A tyrosine near the end of a helix, a short loop beside it and several nearby glutamates posed a mixed chemical problem: a binder had to accommodate an aromatic ring, backbone polar groups and negative charge within one patch. The site belonged to an HPt domain-containing protein from Candidatus Phycosocius bacilliformis, and the binder was a nanobody. All structures and binding outcomes here were predicted by a computer model that rated the interface, and none was measured.

Target sequence: MMRLDITKPDLSTLKSTYLSSLAVDQDRITGLLSELTYGLAEPRTYKELHRIAHAQAGNAATFGFERLGDAARTINQRLNQAHELSAELEAEVIAWLGELQQICRSYR

Starting nanobody: QVQLVESGGGSVQAGGSLRLSCAASGQTSSIYAYGWFRQAPGKEREGVAALDLDEGSTYYADSVKGRFTVSLDNAKNTVYLQMNSLKPEDTALYYCAAVPRRNRGGSLRRAAGYWGQGTQVTVSA

Here is the predicted structure of the unmutated complex.
């Protein structure tokens, strides 16, 4: 059986890698948050939200941010199934984006 | 209860200006945010501008940035939307919305507890 992972980075290295990748999206996360919060979302808002949710669903848990990754997976699955956000999902997305933004600000 | 009454709509040629008013009455102290929305025939309602009273911040749709300004006159409990450099694409029914603090946490569009009846803006080429 082929080994899937010969060398694993420690938790500190995983966290640092995730934070660096998240910082690339920092401005976009801030923009998405305000567009959704203040009712200014456009079709491109949802496309970009979907891209970020998809990336985070694949990455956040791997890098030690399991709860954020679980939220991203739920959001990504619901976006695949629906064109619009329900009121409940919208509130969850706003909270999730707020947490991502806070992480970006805390570990710059 | 809060009541919102919009006024100031009308017809104007492209390049012109209009100022919309949203007079708020009732228990307005419970409101933390106001928003302006618009709906053109055959289109979905879209957000135009927002004012967050707790943060003291304003937000605008990309299509109106630099042309529209939202503000509040606290003494009159009246929210204004100053619309400059108007384009035919700005033609729509414009609505004022207010969000009570108990609804904080969702988007302004969905969390708004109070809506006005709308005022028509028509911009001719």
């Amino acid at each position: 059986m082929m080994r899937l992972d010969i060398t694993k980075p420690d938790l500190s290295t995983l966290k640092s890698t995730y934070l660096s990748s998240l910082a690339v999206d920092q401005d976009r996360i801030t923009g998405l948050l305000s567009e959704l919060t203040y009712g200014l979302a456009e079709p491109r808002t949802y496309k970009e939200l979907h891209r970020i949710a998809h990336a985070q669903a694949g990455n956040a848990a791997t890098f030690g941010f399991e709860r954020l990754g679980d939220a991203a997976r739920t959001i990504n699955q619901r976006l695949n199934q629906a064109h619009e956000l329900s009121a409940e999902l919208e509130a969850e997305v706003i909270a999730w984006l707020g947490e991502l933004q806070q992480i970006c600000r805390s570990y710059r | 209860q809060v009541q919102l009454v919009e006024s100031g709509g009308g017809s104007v040629q492209a390049g012109g200006s209009l100022r919309l008013s949203c007079a708020a009455s009732g228990q307005t102290s419970s409101i933390y945010a106001y928003g302006w929305f618009r709906q053109a025939p055959g289109k979905e309602r879209e957000g135009v501008a927002a004012l967050d009273l707790d943060e003291g911040s304003t937000y605008y749709a990309d299509s109106v940035k630099g042309r529209f300004t939202v503000s509040l006159d606290n003494a009159k409990n009246t929210v204004y939307l100053q619309m400059n450099s108007l384009k035919p694409e700005d033609t729509a029914l414009y609505y004022c919305a207010a969000v009570p603090r108990r609804n904080r946490g969702g988007s302004l569009r969905r969390a708004a507890g109070y809506w006005g009846q709308g005022t028509q803006v028509t911009v001719s080429a």

Residues were numbered sequentially along each chain, without an antibody numbering scheme. At the start, the binder's A50, D52 and Y59 in CDR2 and L108 in CDR3 surrounded target Y38, while S107 and R110 in CDR3 engaged target E90. Each candidate was built from and compared with the reference, the best design up to that point.

Candidate 1 carried Y59→F + A111→S. Binder Y59 lay against target S34 and Y38, and A111 in CDR3 had no stable contact. Predicted binding was essentially unchanged, so the starting design remained the reference. F59 kept both contacts and S111 made none, suggesting that the hydroxyl at 59 was dispensable.

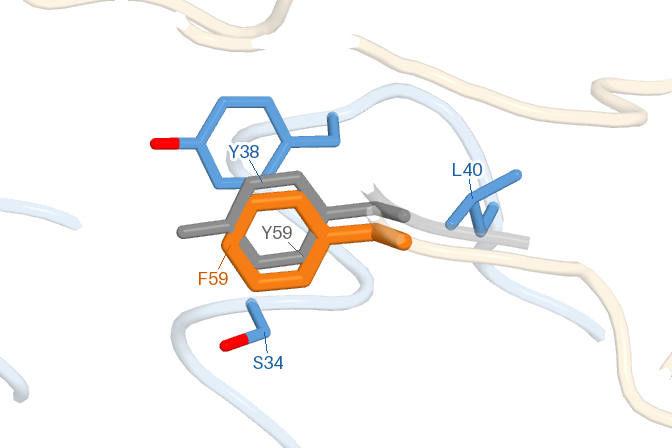
Y59→F beside target S34, Y38 and L40, with the old side chain gray, the new one orange and target residues blue. Dashes in these pictures mark polar contacts in a single prediction; only those that persist from model to model count as bonds in the text.

Candidate 2 combined T58→E + A112→Y, in CDR2 and CDR3 respectively, where neither residue had held a steady contact. Predicted binding improved, and this became the reference. Y112 hydrogen-bonded to the backbone of target Y38, while E58 found no partner. Framework S63 gained a hydrogen bond to target E42, although binder E46 and D62 came near the like charges of target E42 and E35. Tyrosine's longer reach was a plausible cause of the gain, but neither substitution was tested alone.

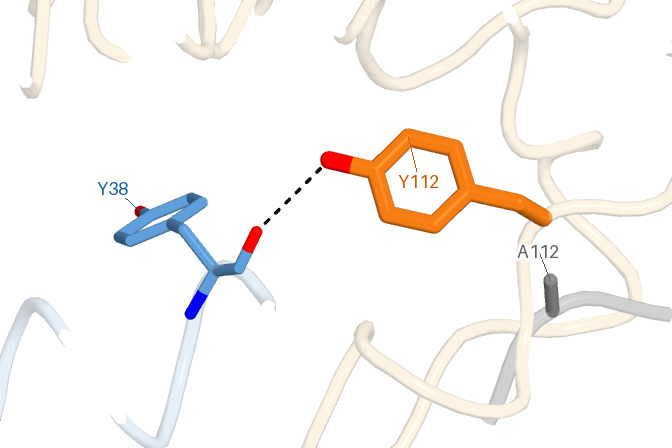
A112→Y beside target Y38.

Candidate 3 was Y59→F + G106→L. Y59 rested on target S34 and Y38, and G106 in CDR3 grazed target T37. Predicted binding was greatly reduced, and the nanobody could not be placed reliably. Because F59 had been tolerated earlier, suspicion fell on leucine, which needs more room than glycine and permits fewer backbone shapes.

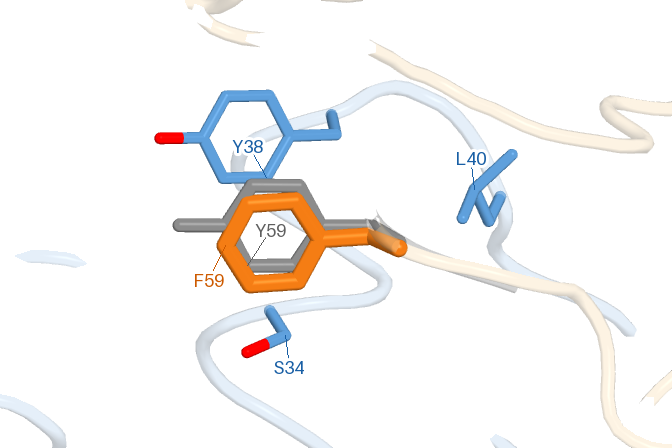
Y59→F with target S34, Y38 and L40.

In candidate 4, Y59→M + Y112→T replaced the ring lying on target S34 and Y38 and the tyrosine bonded to the Y38 backbone. The pair reduced predicted binding. M59 kept the packing and also reached target L40, but T112 lost touch with the target, and the bond from binder S63 to target E42 disappeared. Threonine was probably too short to span the gap.

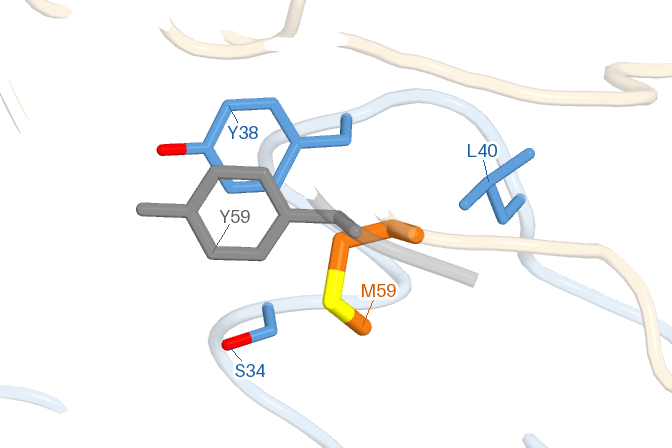
Y59→M against target S34, Y38 and L40.

Candidate 5 introduced E55→V + R110→E. E55 in CDR2 only brushed target Y38, whereas R110 formed a salt bridge with target E90, hydrogen-bonded to the L85 backbone and leaned on A87. Predicted binding was reduced. Neither new residue kept a contact, and the nanobody shifted, bringing its Y32 and A33 onto target Y38. Reversing the charge next to E90 was the likelier cause.

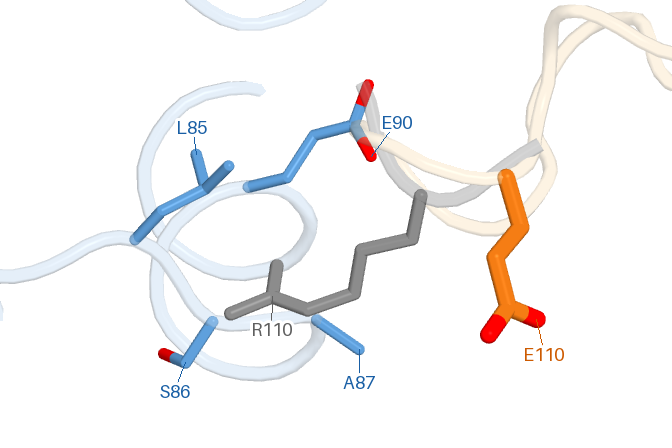
R110→E near target L85, S86, A87 and E90.

Candidate 6, Y59→L + Y112→H, again altered the residue covering target S34 and Y38 and the one bonded to the Y38 backbone. The result was reduced predicted binding. L59 preserved the packing, but H112 made no lasting contact, and the framework hydrogen bonds rearranged. Histidine, though aromatic and polar, may have lacked tyrosine's reach.

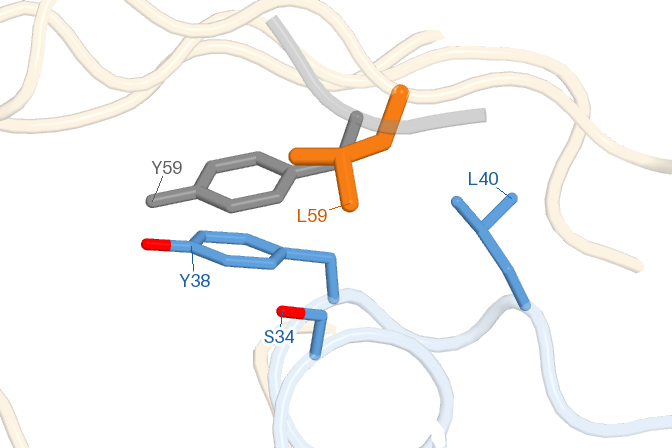
Y59→L beside target S34, Y38 and L40.

Candidate 7 made S107→K + R109→H in CDR3. In the reference, S107 hydrogen-bonded to target E90, and R109 formed a salt bridge with it while touching target G39. Predicted binding was reduced. In a shifted pose, K107 had no stable partner and H109 merely skimmed target A87. A positive charge at 107 apparently could not replace two well-placed interactions with the carboxylate.

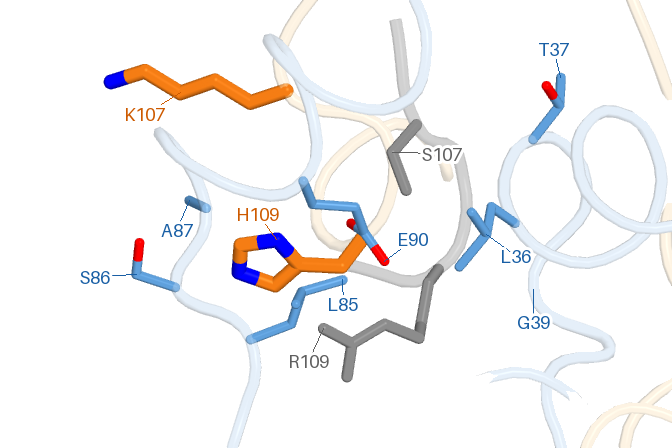
S107→K + R109→H among target residues including G39, A87 and E90.

Candidate 8 carried D52→I + E55→K in CDR2. D52 both pressed against target Y38 and hydrogen-bonded to it, while E55 touched it lightly. Predicted binding was sharply reduced, with no dependable model of the complex. Isoleucine's side chain could not have kept the hydrogen bond, though the charge reversal at 55 may also have mattered.

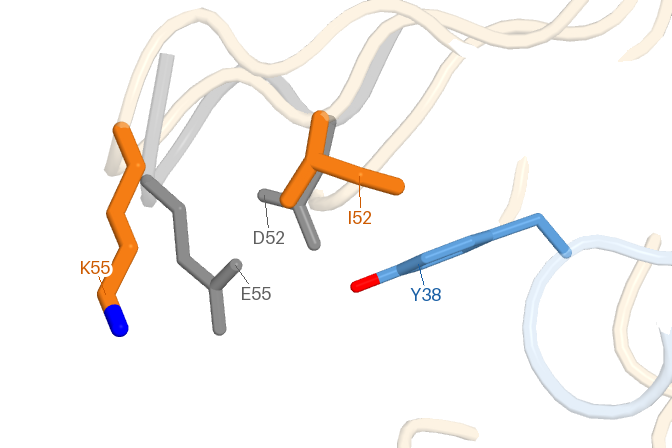
D52→I + E55→K around target Y38.

Candidate 9 paired Y59→F + L108→A. Y59 contacted target S34 and Y38, and L108 sat against Y38 with its backbone bonded to that of target T37. Predicted binding improved, and both substitutions entered the reference. F59 now reached target L40 as well, while A108 still touched Y38 but moved its backbone bond to target L36. Binder Y32 and A33 engaged Y38 and framework F37 met target G39, although S63 lost its bond to target E42. The smaller residues may have let the nanobody settle differently around the ring.

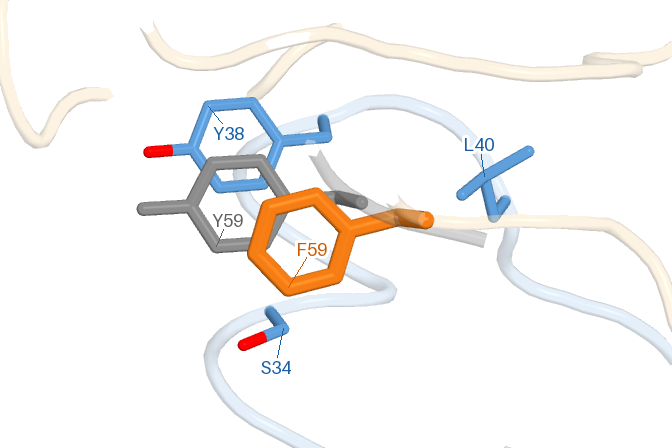
Y59→F next to target S34, Y38 and L40.

Candidate 10 was A50→Y + S107→Y, at residues touching target Y38 and E90 respectively. A large reduction in predicted binding followed, and no trustworthy pose emerged. Both original side chains were small and already in contact, so either new ring could have crowded the interface.

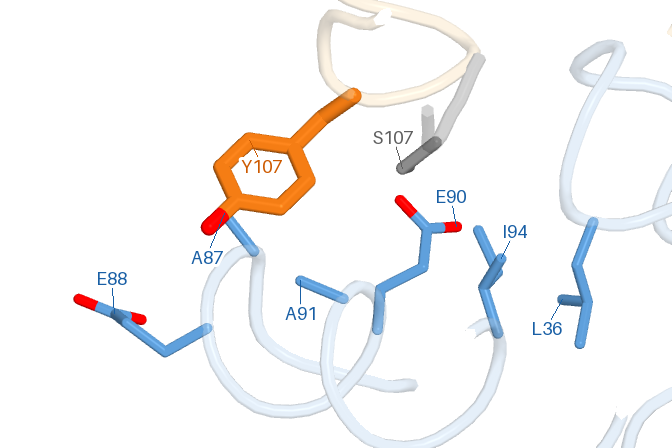
S107→Y with target residues including L36, E90 and I94.

Candidate 11 combined S107→T + A108→L. S107 hydrogen-bonded to target E90, and A108 contacted target Y38 and the L36 backbone. Predicted binding was greatly reduced, leaving the nanobody's placement uncertain. Leucine had occupied 108 in earlier references, so threonine's extra methyl group, alone or beside that leucine, was the likelier problem.

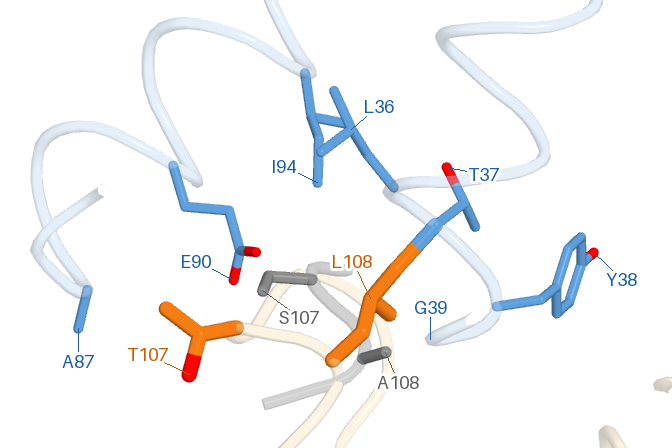
S107→T + A108→L near target residues including L36, T37, Y38 and E90.

In candidate 12, F59→L + Y112→R changed two neighbours of target Y38. F59 also touched target S34 and L40, and Y112 lay against Y38 while bonding to its backbone. Predicted binding was strongly reduced. No reliable pose was available to explain this, though removing two rings may have loosened the enclosure of Y38.

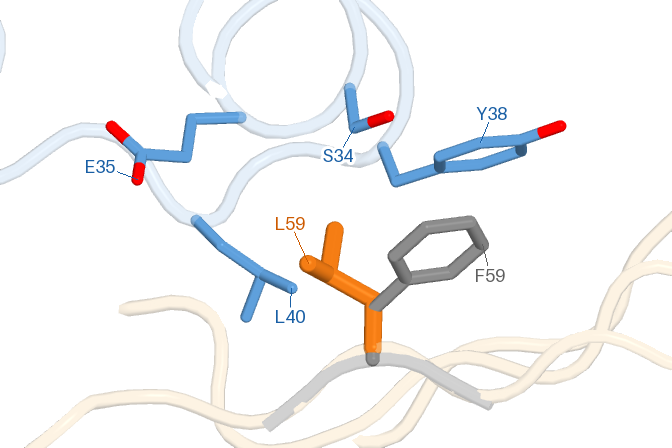
F59→L laid onto the reference pose, with target S34, E35, Y38 and L40.

Candidate 13 introduced G106→A + A108→I. G106 lightly touched target T37 and I94, while A108 met target Y38 and the L36 backbone. This pair greatly reduced predicted binding and gave no convincing arrangement of the complex. A side chain at 106 or branching close to the backbone at 108 could each have distorted CDR3.

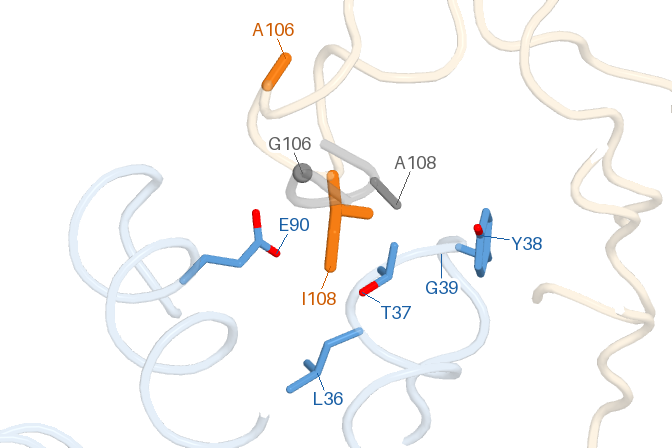
G106→A + A108→I beside target L36, T37, Y38, G39 and E90.

Candidate 14 carried A33→V + A108→L. A33 in CDR1 and A108 both touched target Y38, and A108 also bonded to the target's L36 backbone. Predicted binding was improved, making this the reference. Both larger side chains lay against Y38, and the backbone bond from 108 returned to target T37. Framework A61 met target E42, while the contacts of binder Y32 with Y38, F37 with G39 and F59 with L40 were lost. More nonpolar bulk around the ring may have outweighed those losses.

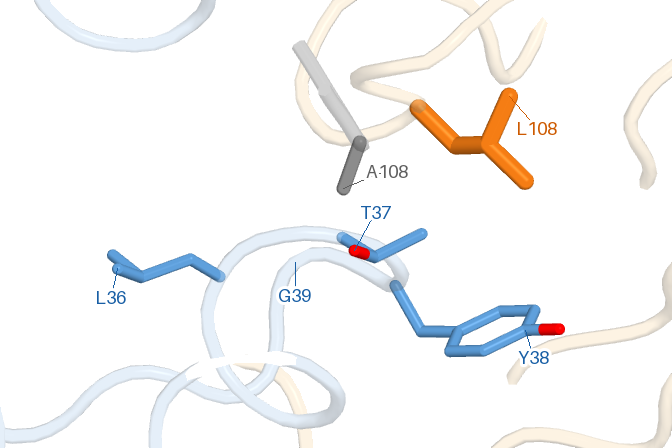
A108→L with target L36, T37, Y38 and G39.

Candidate 15, G106→L + S107→T, replaced the glycine grazing target T37 and I94 and the serine bonded to target E90. Predicted binding was greatly reduced. L106 held no contact, although T107 kept the E90 bond and reached I94. Binder L108 gained contacts with target L36 and E90 but lost its backbone bond to T37, suggesting a displaced loop.

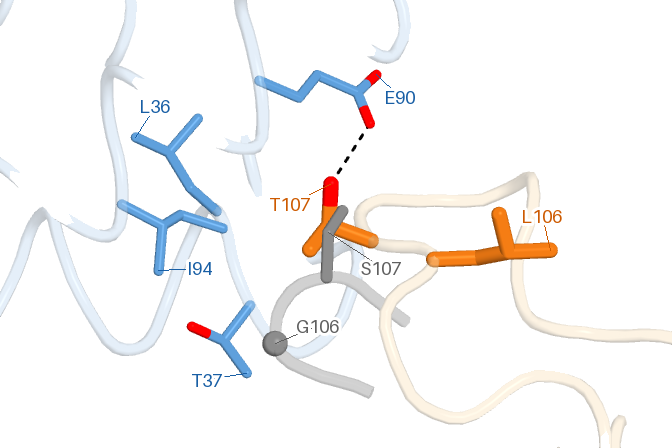
G106→L + S107→T near target L36, T37, E90 and I94.

Candidate 16 was G106→L + A111→S. G106 sat just within reach of target T37 and I94, and A111 had no steady partner. Again the reduction in predicted binding was large. Neither new residue engaged the target, yet S107 lost its hydrogen bond to target E90, and L108 traded target T37 and Y38 for G39 and E90. With S111 tolerated in candidate 1, this pointed to L106 disturbing its neighbours.

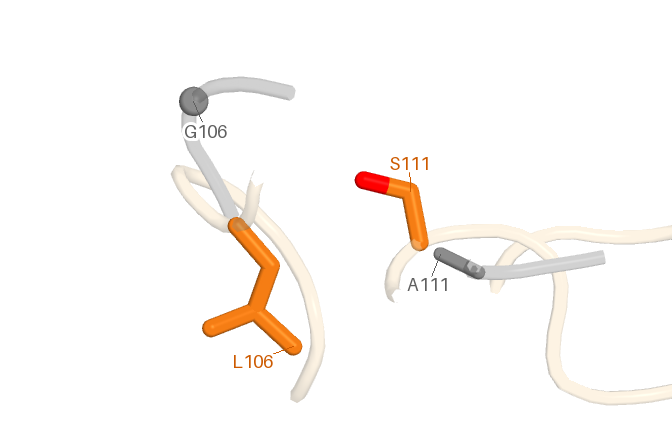
G106→L + A111→S, with no target residue close enough to be drawn.

Candidate 17 combined F59→W + R109→S. F59 covered target S34 and Y38, while R109 touched target G39, bonded to the L85 backbone and formed a salt bridge with E90. Predicted binding was severely reduced, and the complex could not be modelled with confidence. Serine could not supply the salt bridge, and tryptophan may have been too bulky, but the two effects were not separated.

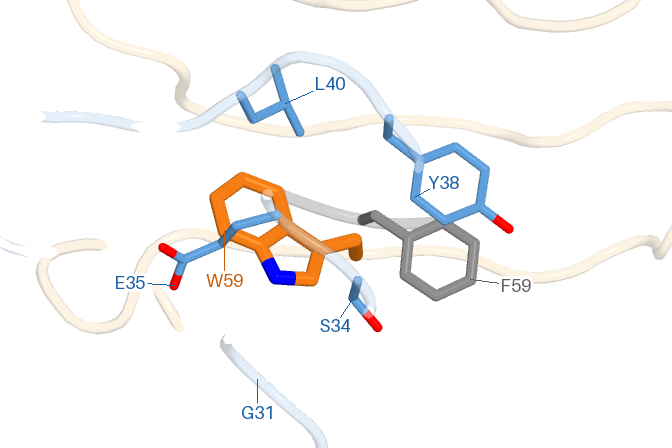
F59→W among target G31, S34, E35, Y38 and L40.

The best design overall was candidate 14, which differed from the start by A33→V + T58→E + Y59→F + A112→Y. Its predicted binding was greatly improved over the starting nanobody, and its interface was modelled with moderate confidence.

Final nanobody: QVQLVESGGGSVQAGGSLRLSCAASGQTSSIYVYGWFRQAPGKEREGVAALDLDEGSEFYADSVKGRFTVSLDNAKNTVYLQMNSLKPEDTALYYCAAVPRRNRGGSLRRAYGYWGQGTQVTVSA

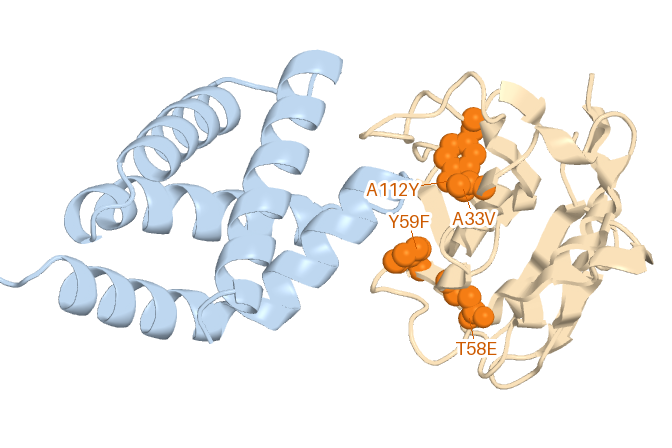
The final complex, with the target pale blue, the binder pale orange and side chains that differ from the start as orange spheres.

The predictions favored a binder that enclosed target Y38 with nonpolar side chains at 33 and 108, a small residue at 50, a hydrogen-bonding aspartate at 52, phenylalanine or tyrosine at 59, and a tyrosine at 112 reaching the target backbone. At 108, both alanine and leucine appeared in improved designs, so the preferred size seemed to depend on its neighbours. Target E90 was best met by serine at 107 and arginines at 109 and 110, with glycine at 106 apparently preserving the loop's shape. Because substitutions always came in pairs, these preferences remained inferences. The changes to avoid, as far as the predictions showed, were replacing G106, enlarging 50 or 107, giving up D52 or Y112, and removing positive charge from the arginine positions facing target E90.